# Fitting a nanobody to an XRE-family regulator

A protein surface that mixes charged and greasy side chains poses an awkward chemical problem. Covering the greasy parts releases water favorably, but any charge buried along the way needs a new partner. Our target, an XRE-family transcriptional regulator from Ammonifex degensii, is rich in both arginine and leucine.

Target sequence, possibly a single domain: MKLTRLKLLRLRRGLTCAEVARKLGYQRTYLSAIENGSVRAGEALRKTLAHFFACGEHELFDESGYARPE

Starting nanobody: QVQLVESGGGPVEAGGSLRLSCAASGRIFSDYLLAWFRQAPGKEREFLSVLVWSGNRTSIADSVKGRFTMSRDPAKITVYLQMNGLKPEDTAVYYCAAYHDDDGDDDDGGGDEVDWGQGTQVTVSS

Co-folded model of the target and the binder:
Amino acid sequence: MKLTRLKLLRLRRGLTCAEVARKLGYQRTYLSAIENGSVRAGEALRKTLAHFFACGEHELFDESGYARPE
Amino acid sequence: QVQLVESGGGPVEAGGSLRLSCAASGRIFSDYLLAWFRQAPGKEREFLSVLVWSGNRTSIADSVKGRFTMSRDPAKITVYLQMNGLKPEDTAVYYCAAYHDDDGDDDDGGGDEVDWGQGTQVTVSS
């Protein structure tokens, strides 16, 4: 299952991954890998995404920095 | 790219039910997400539900939970939105969307990871 809490929040806003990556200054493929849980998110990105979506880092990422499944 | 055609909208009385259909043409891969949105006049587009194609798993927005359900028919390559207990505030154009999680290098000039249908009007009268 590829639906993560982070991906769902993006979908709820009607945003594409490209739009979010552009707004935050990241590469689309990197952000896609993060939101699918394939790549660990560093502290700076976790804080940036939590701020962007107005929620806590713990809601989006586990203790190891991977996107939590829905 | 997948083409989406919504149907099943129309006028309905408050308290009534409708089932919207979204027929997909082209290939649906196991990692596709199918979603329903709506947009009422003068309002921003509102997310309603999403379905993971491969596992037939759904997530429903809290605002319509208990009234709306999403499902699929893999033989017809179709997703549905069953809407019960309809209220005048449910009046909107309902859109189907297909989200494609493509990590490949798409053409920047044409690459959206979402395909939208043209929408179907639902009008709920009191």

Every structure here is modelled, and every effect on binding is predicted from those models rather than measured. Numbering runs sequentially along each chain, with no antibody scheme. Substitutions are always in the nanobody, and each mutant is built on and compared with the current lead, initially the starting design, which has no reliable docked position.

## The CDR3 and CDR2 loops

What does D101→Q + V114→T do in CDR3? Prediction: the mutant is less likely to bind, by the model. One substitution removes a charge and the other adds a hydroxyl. Neither version docks reliably, so contacts cannot explain the drop.

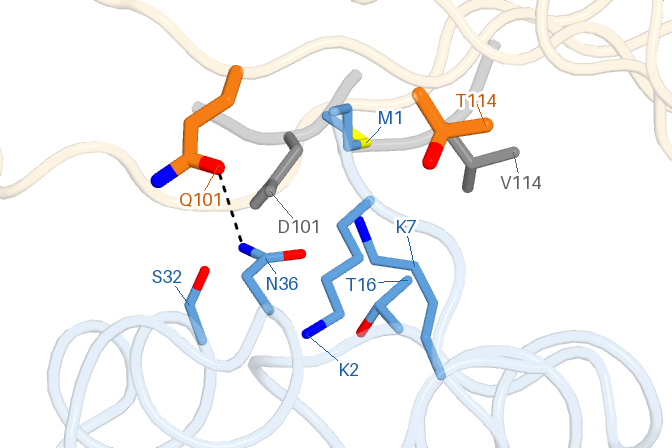
D101→Q + V114→T near target M1, K7, T16 and S32, with old side chains gray, new ones orange and target residues blue. Each close-up shows one of several predicted models, with close polar atoms joined by dashes; the text goes by what most predictions agree on, which may be fewer bonds.

How about R57→K + G104→D? Prediction: affinity is expected to stay about the same. CDR2 keeps its positive charge, the already acidic CDR3 gains another carboxylate, and the pose remains uncertain.

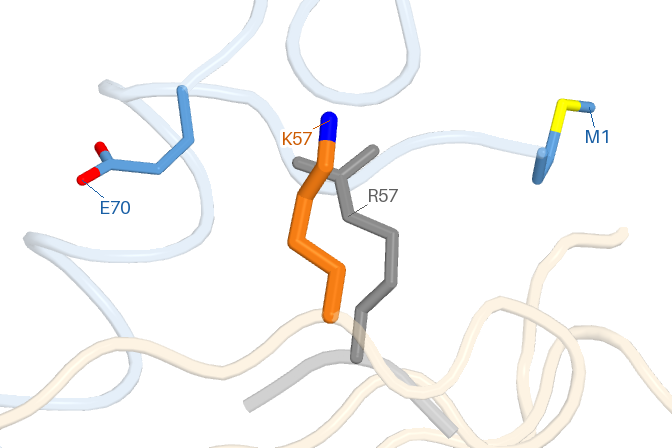
R57→K with target M1 and E70.

What happens with D112→S + V114→R in CDR3? Prediction: the pair is expected to enhance affinity, and becomes the current lead. A defined pose emerges, in which R114 hydrogen-bonds to the backbone of target G14 and lies against target T16. S112 makes no lasting contact. Arginine's reach and the loop's reduced negative charge could both help, and the pair does not separate them.

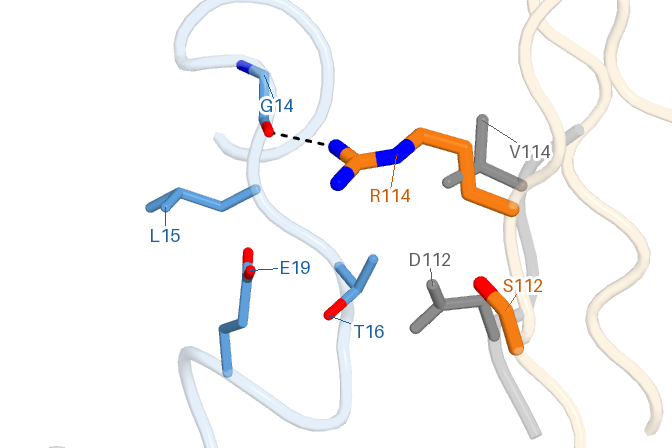
D112→S + V114→R with target G14, L15, T16 and E19.

## Around the target's N-terminal stretch

Can the lead take D31→E + Y99→L? Prediction: binding is far less likely, by the model. In the lead, D31 of CDR1 touches target M1 and Y99 of CDR3 rests on target L11, but the mutant has no dependable pose. Leucine may be a poor stand-in for a flat ring, though the longer acid could also be responsible.

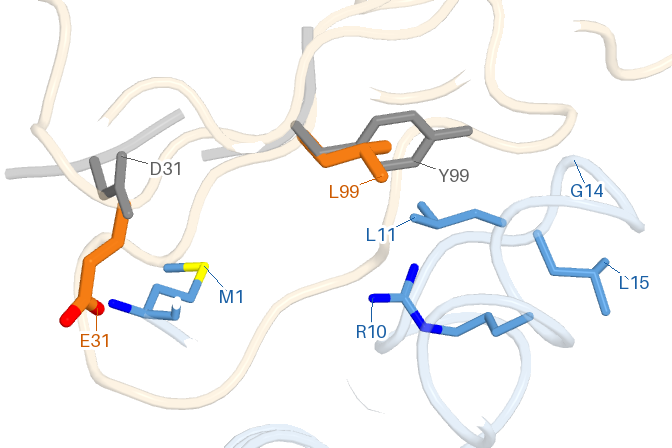
D31→E + Y99→L laid onto the earlier design's pose, with target M1, R10, L11 and G14.

What does S59→N bring to CDR2? Prediction: little change in affinity is expected, so the lead stays. Asparagine keeps serine's contact with target L8 and adds hydrogen bonds to target R12 and E70. These may only repay the cost of taking polar groups out of water.

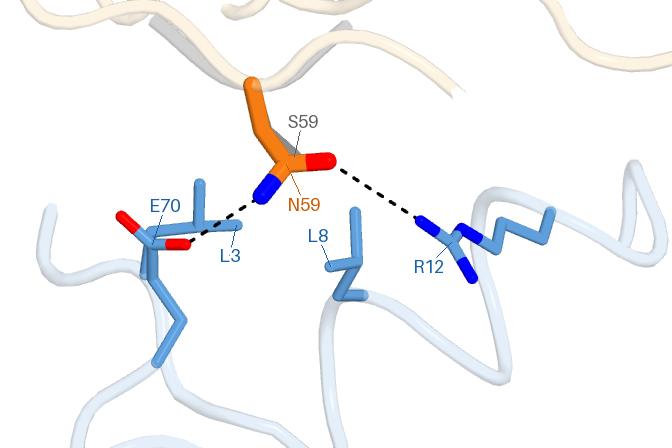
S59→N with target L8, R12 and E70.

How does R114→Y fare? Prediction: it is expected to reduce affinity sharply. Arginine's contacts with target G14 and T16 give way to an uncertain pose. A rigid ring presumably cannot reproduce a flexible chain tipped with hydrogen-bond donors.

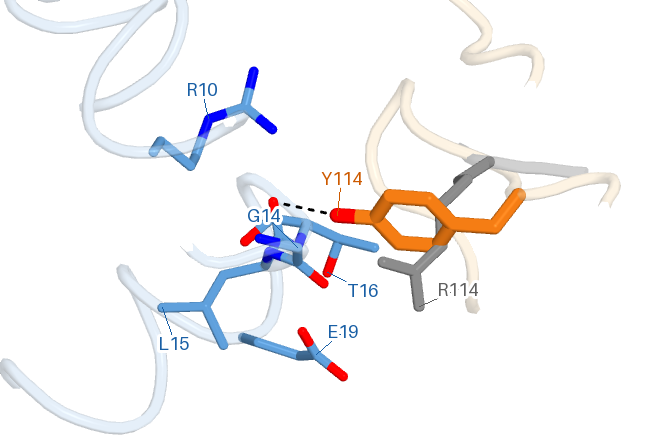
R114→Y with target G14, T16 and E19.

And D31→L + S59→R? Prediction: the model finds this mutant less likely to bind. The lead touches target M1 and L8 through these positions, whereas the mutant does not dock convincingly. R59 might be repelled by target R12, but the loss of the CDR1 acid could matter too.

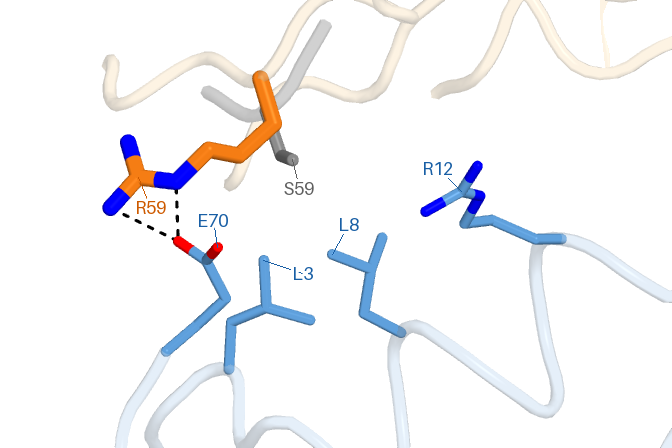
S59→R with target L8, R12 and E70.

What comes of V52→K + Y99→H? Prediction: a large reduction in affinity is expected. V52 of CDR2 had been sitting against target L3, and Y99 against target L11. Both substitutions bring more polar groups to leucines, a plausible reason why the model can no longer place the nanobody.

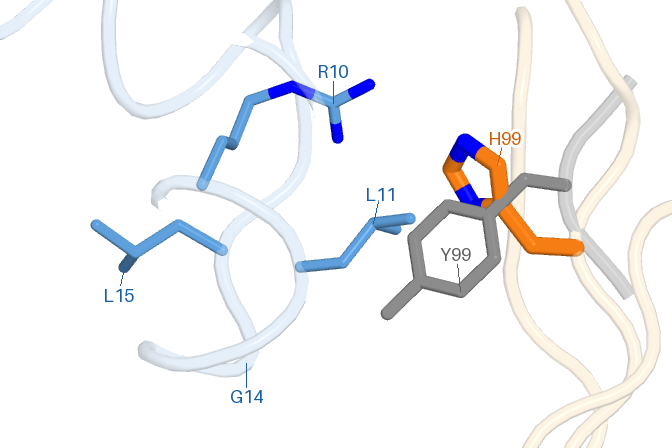
Y99→H with target R10, L11, G14 and L15.

## CDR3 and its neighbors

Does D102→E in CDR3 matter? Prediction: the mutant is about as likely to bind as the lead. Neither acid holds a steady contact. Elsewhere, S59 gains a hydrogen bond to target E70, while nanobody E113 loses its links to target R10 and A18.

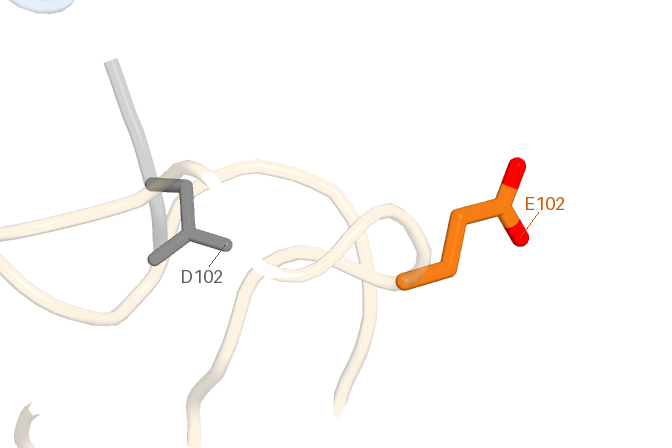
D102→E, with the old binder laid onto the new pose and no target residue close enough to draw.

What about L33→I + Y99→D? Prediction: affinity is expected to fall. The lead covers target M1 with L33 of CDR1 and target L11 with Y99, and the mutant has no settled pose. A carboxylate seems ill suited to facing leucine, although isoleucine's different branching may contribute.

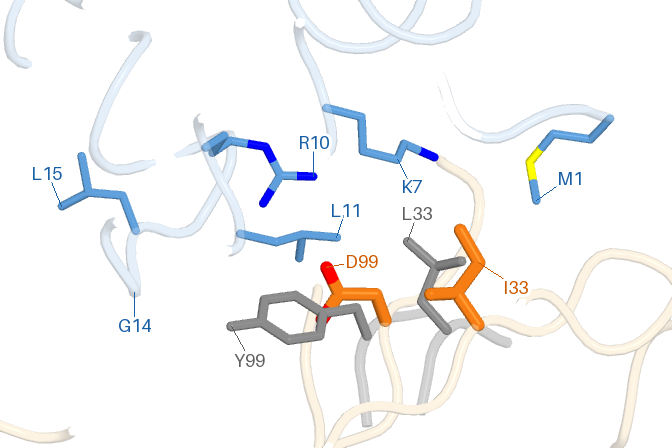
L33→I + Y99→D with target M1, R10, L11 and G14.

What is the effect of R114→Q? Prediction: it is expected to reduce affinity. Glutamine still touches target T16 but loses the bond to the G14 backbone. Nanobody E113 also loses its salt bridge to target R10, while D106 picks up target R28. Together with the tyrosine result, this suggests that arginine's length and charged tip both count.

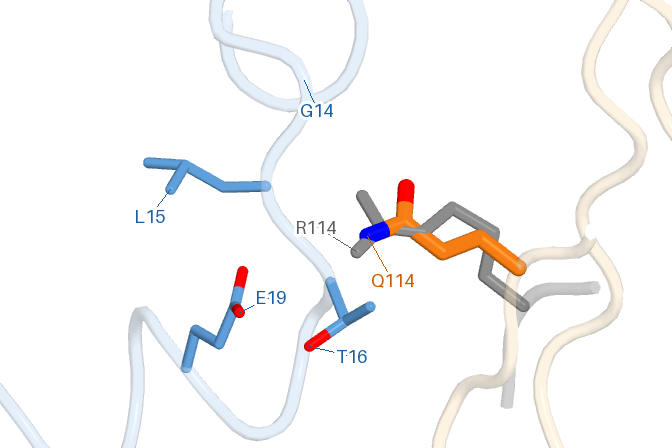
R114→Q with target G14, T16 and E19.

How does S59→D compare? Prediction: binding becomes less likely, by the model. Aspartate keeps the contact with target L8 and forms a salt bridge with target R12, but it also sits close to target E70. Repulsion there probably outweighs the attraction, a conflict that neutral serine and asparagine avoid.

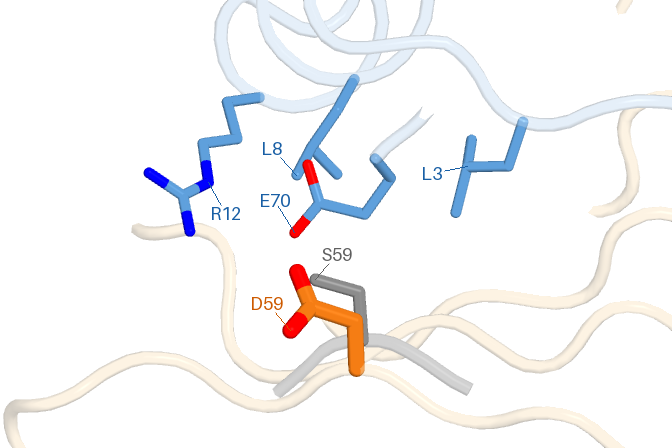
S59→D with target L8, R12 and E70.

What if we make D102→S? Prediction: affinity should be essentially unchanged. Where aspartate had no steady partner, S102 hydrogen-bonds to target S32. It does so through its backbone, so the side chain appears to matter little.

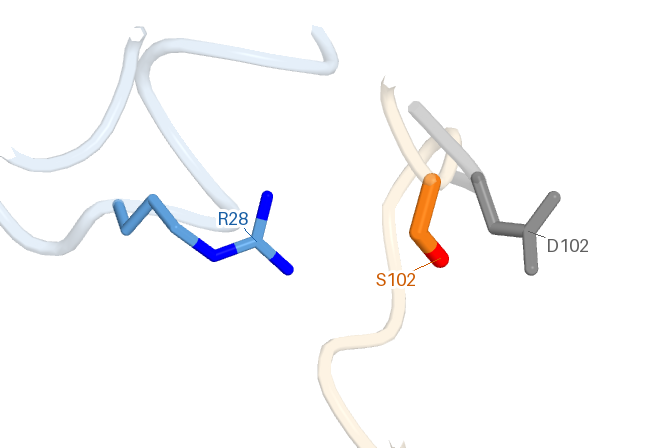
D102→S with target R28.

## The target's R10, C17 and R28

What does S59→N + D101→E do? Prediction: this mutant is expected to enhance affinity, and takes over as the current lead. N59 again keeps target L8 and bonds to R12 and E70. D101 only grazed target M1, R28 and S32, whereas E101 forms a salt bridge with target R10, bonds to the C17 backbone and uses its own backbone to reach R28, despite lying near target E35.

Nanobody D102 gains contacts with target M1, S32 and N36, while E113 gives up target R10 and C17. Since S59→N alone makes no clear difference, glutamate's extra reach probably matters, by itself or in concert with N59.

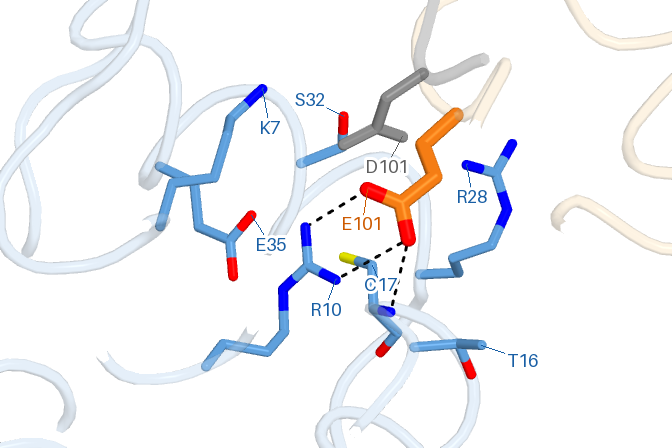
D101→E with target R10, C17, R28 and E35.

How does V52→F + E113→L turn out? Prediction: the model rates it less likely to bind. F52 adds target K2 to valine's contacts with M1 and L3. E113 had been bonding to the backbone of target C17 and A18 and pairing with target R28, but leucine merely brushes T16. Other contacts shift too, with nanobody L33 and D102 leaving target M1. Either the lost polar bonds or the added bulk could be at fault.

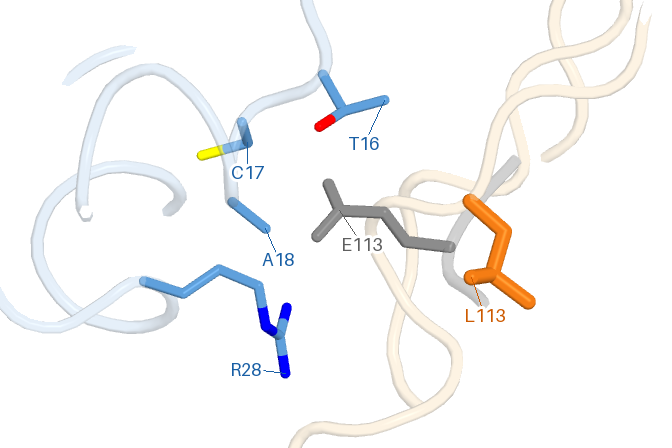
E113→L with target T16, C17, A18 and R28.

What follows from Y99→F? Prediction: affinity is expected to rise substantially, making this the current lead. The ring still covers target L11 and now meets G14 as well. Framework R45 gains a bond to the backbone of target R13, and E101 gains a salt bridge with target R28 while escaping E35. Dropping the hydroxyl plausibly lets the ring settle into a nonpolar spot, consistent with the poor predictions for mutants carrying histidine, aspartate or nonaromatic leucine here.

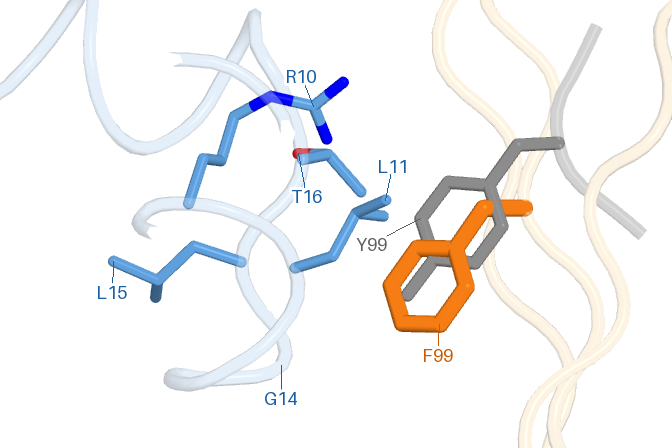
Y99→F with target R10, L11, G14 and L15.

## The rim of the interface

Does D102→S behave differently on this lead? Prediction: no real change in affinity is expected, so aspartate stays. Both residues bond to target R28 through their backbone, which needs no particular side chain.

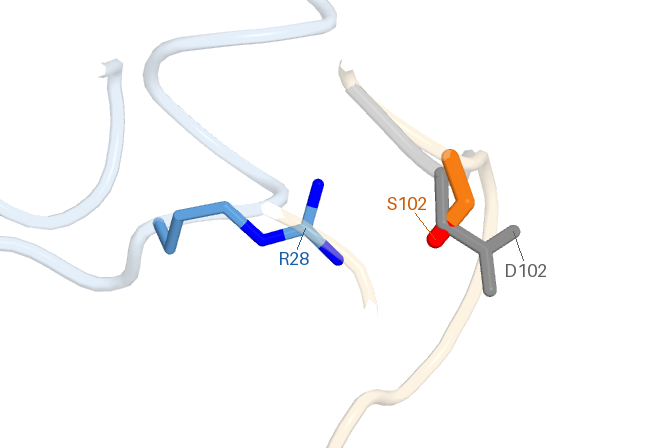
D102→S with target R28.

What about D31→L + G109→K? Prediction: the mutant is much less likely to bind, by the model. L31 loses aspartate's contact with target M1, and position 109 of CDR3 has no steady partner before or after. Nanobody R45 also lets go of target R13, and E101 of target R10 and C17. Both substitutions make the nanobody more positive, which may be unwelcome near so many arginines.

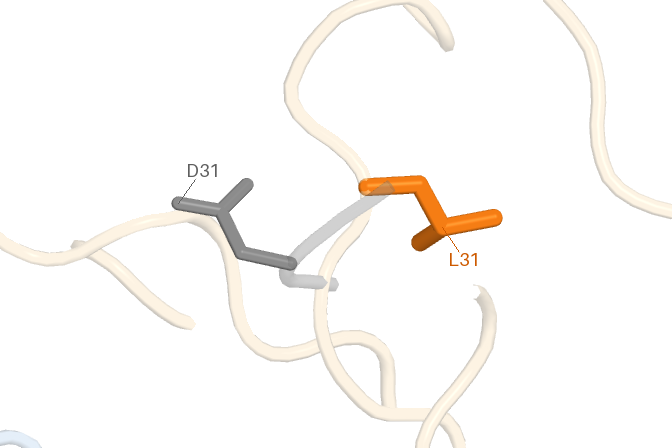
D31→L, with the old binder laid onto the new pose and no target residue close enough to draw.

What does E113→L do alone? Prediction: it is expected to reduce affinity, and is not kept. In this lead, either side chain only skims target T16. Nanobody D106 gains a contact with target R28, while R45 loses its bond to target R13. The local contacts do not explain the drop, though glutamate may help through overall charge or loop shape.

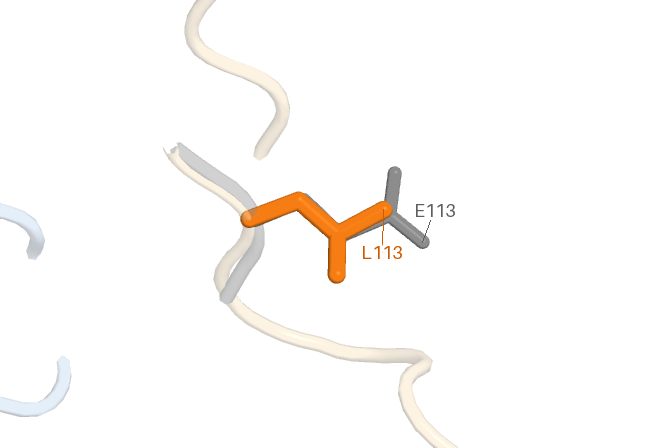
E113→L, with no target residue close enough to draw.

## What this target wants

The best design carries S59→N + Y99→F + D101→E + D112→S + V114→R. It has a confidently modelled interface and is predicted to be far more likely to bind than the start.

Final sequence: QVQLVESGGGPVEAGGSLRLSCAASGRIFSDYLLAWFRQAPGKEREFLSVLVWSGNRTNIADSVKGRFTMSRDPAKITVYLQMNGLKPEDTAVYYCAAFHEDDGDDDDGGGSERDWGQGTQVTVSS

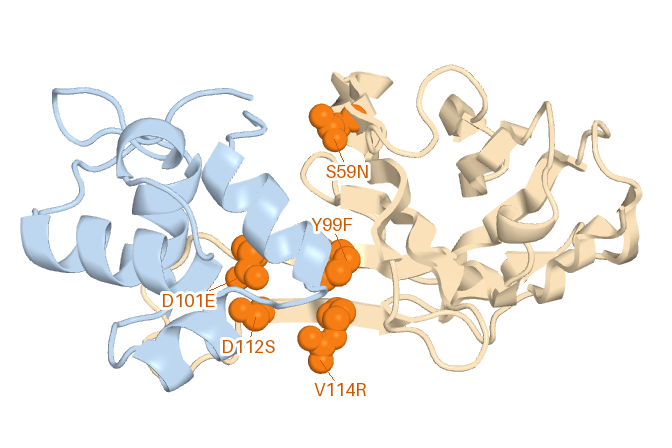
The final complex, with the target pale blue, the nanobody pale orange and side chains that differ from the start as orange spheres.

The predictions favor three CDR3 anchors. Position 99 wants a nonpolar aromatic ring over target L11 and G14. Position 101 suits a glutamate long enough to reach target R10, R28 and the C17 backbone. Position 114 wants arginine, which bonds to the target G14 backbone, rests on T16 and, in the final model, pairs with E19.

Around these, nanobody D31, L33 and V52 cover target M1, L11 and L3, while S112 meets target T16 and A18. Framework F37, R45 and F47 contact target G14, R13 and R12, respectively. Position 59 is best kept small, polar and neutral beside target R12 and E70, and position 102 tolerates aspartate, glutamate or serine.

The predictions argue against a charge at 59, tyrosine or glutamine at 114, and leucine at 113. More tentatively, since these changes came only in pairs, they discourage replacing D31 or V52, or putting leucine, histidine or aspartate at 99.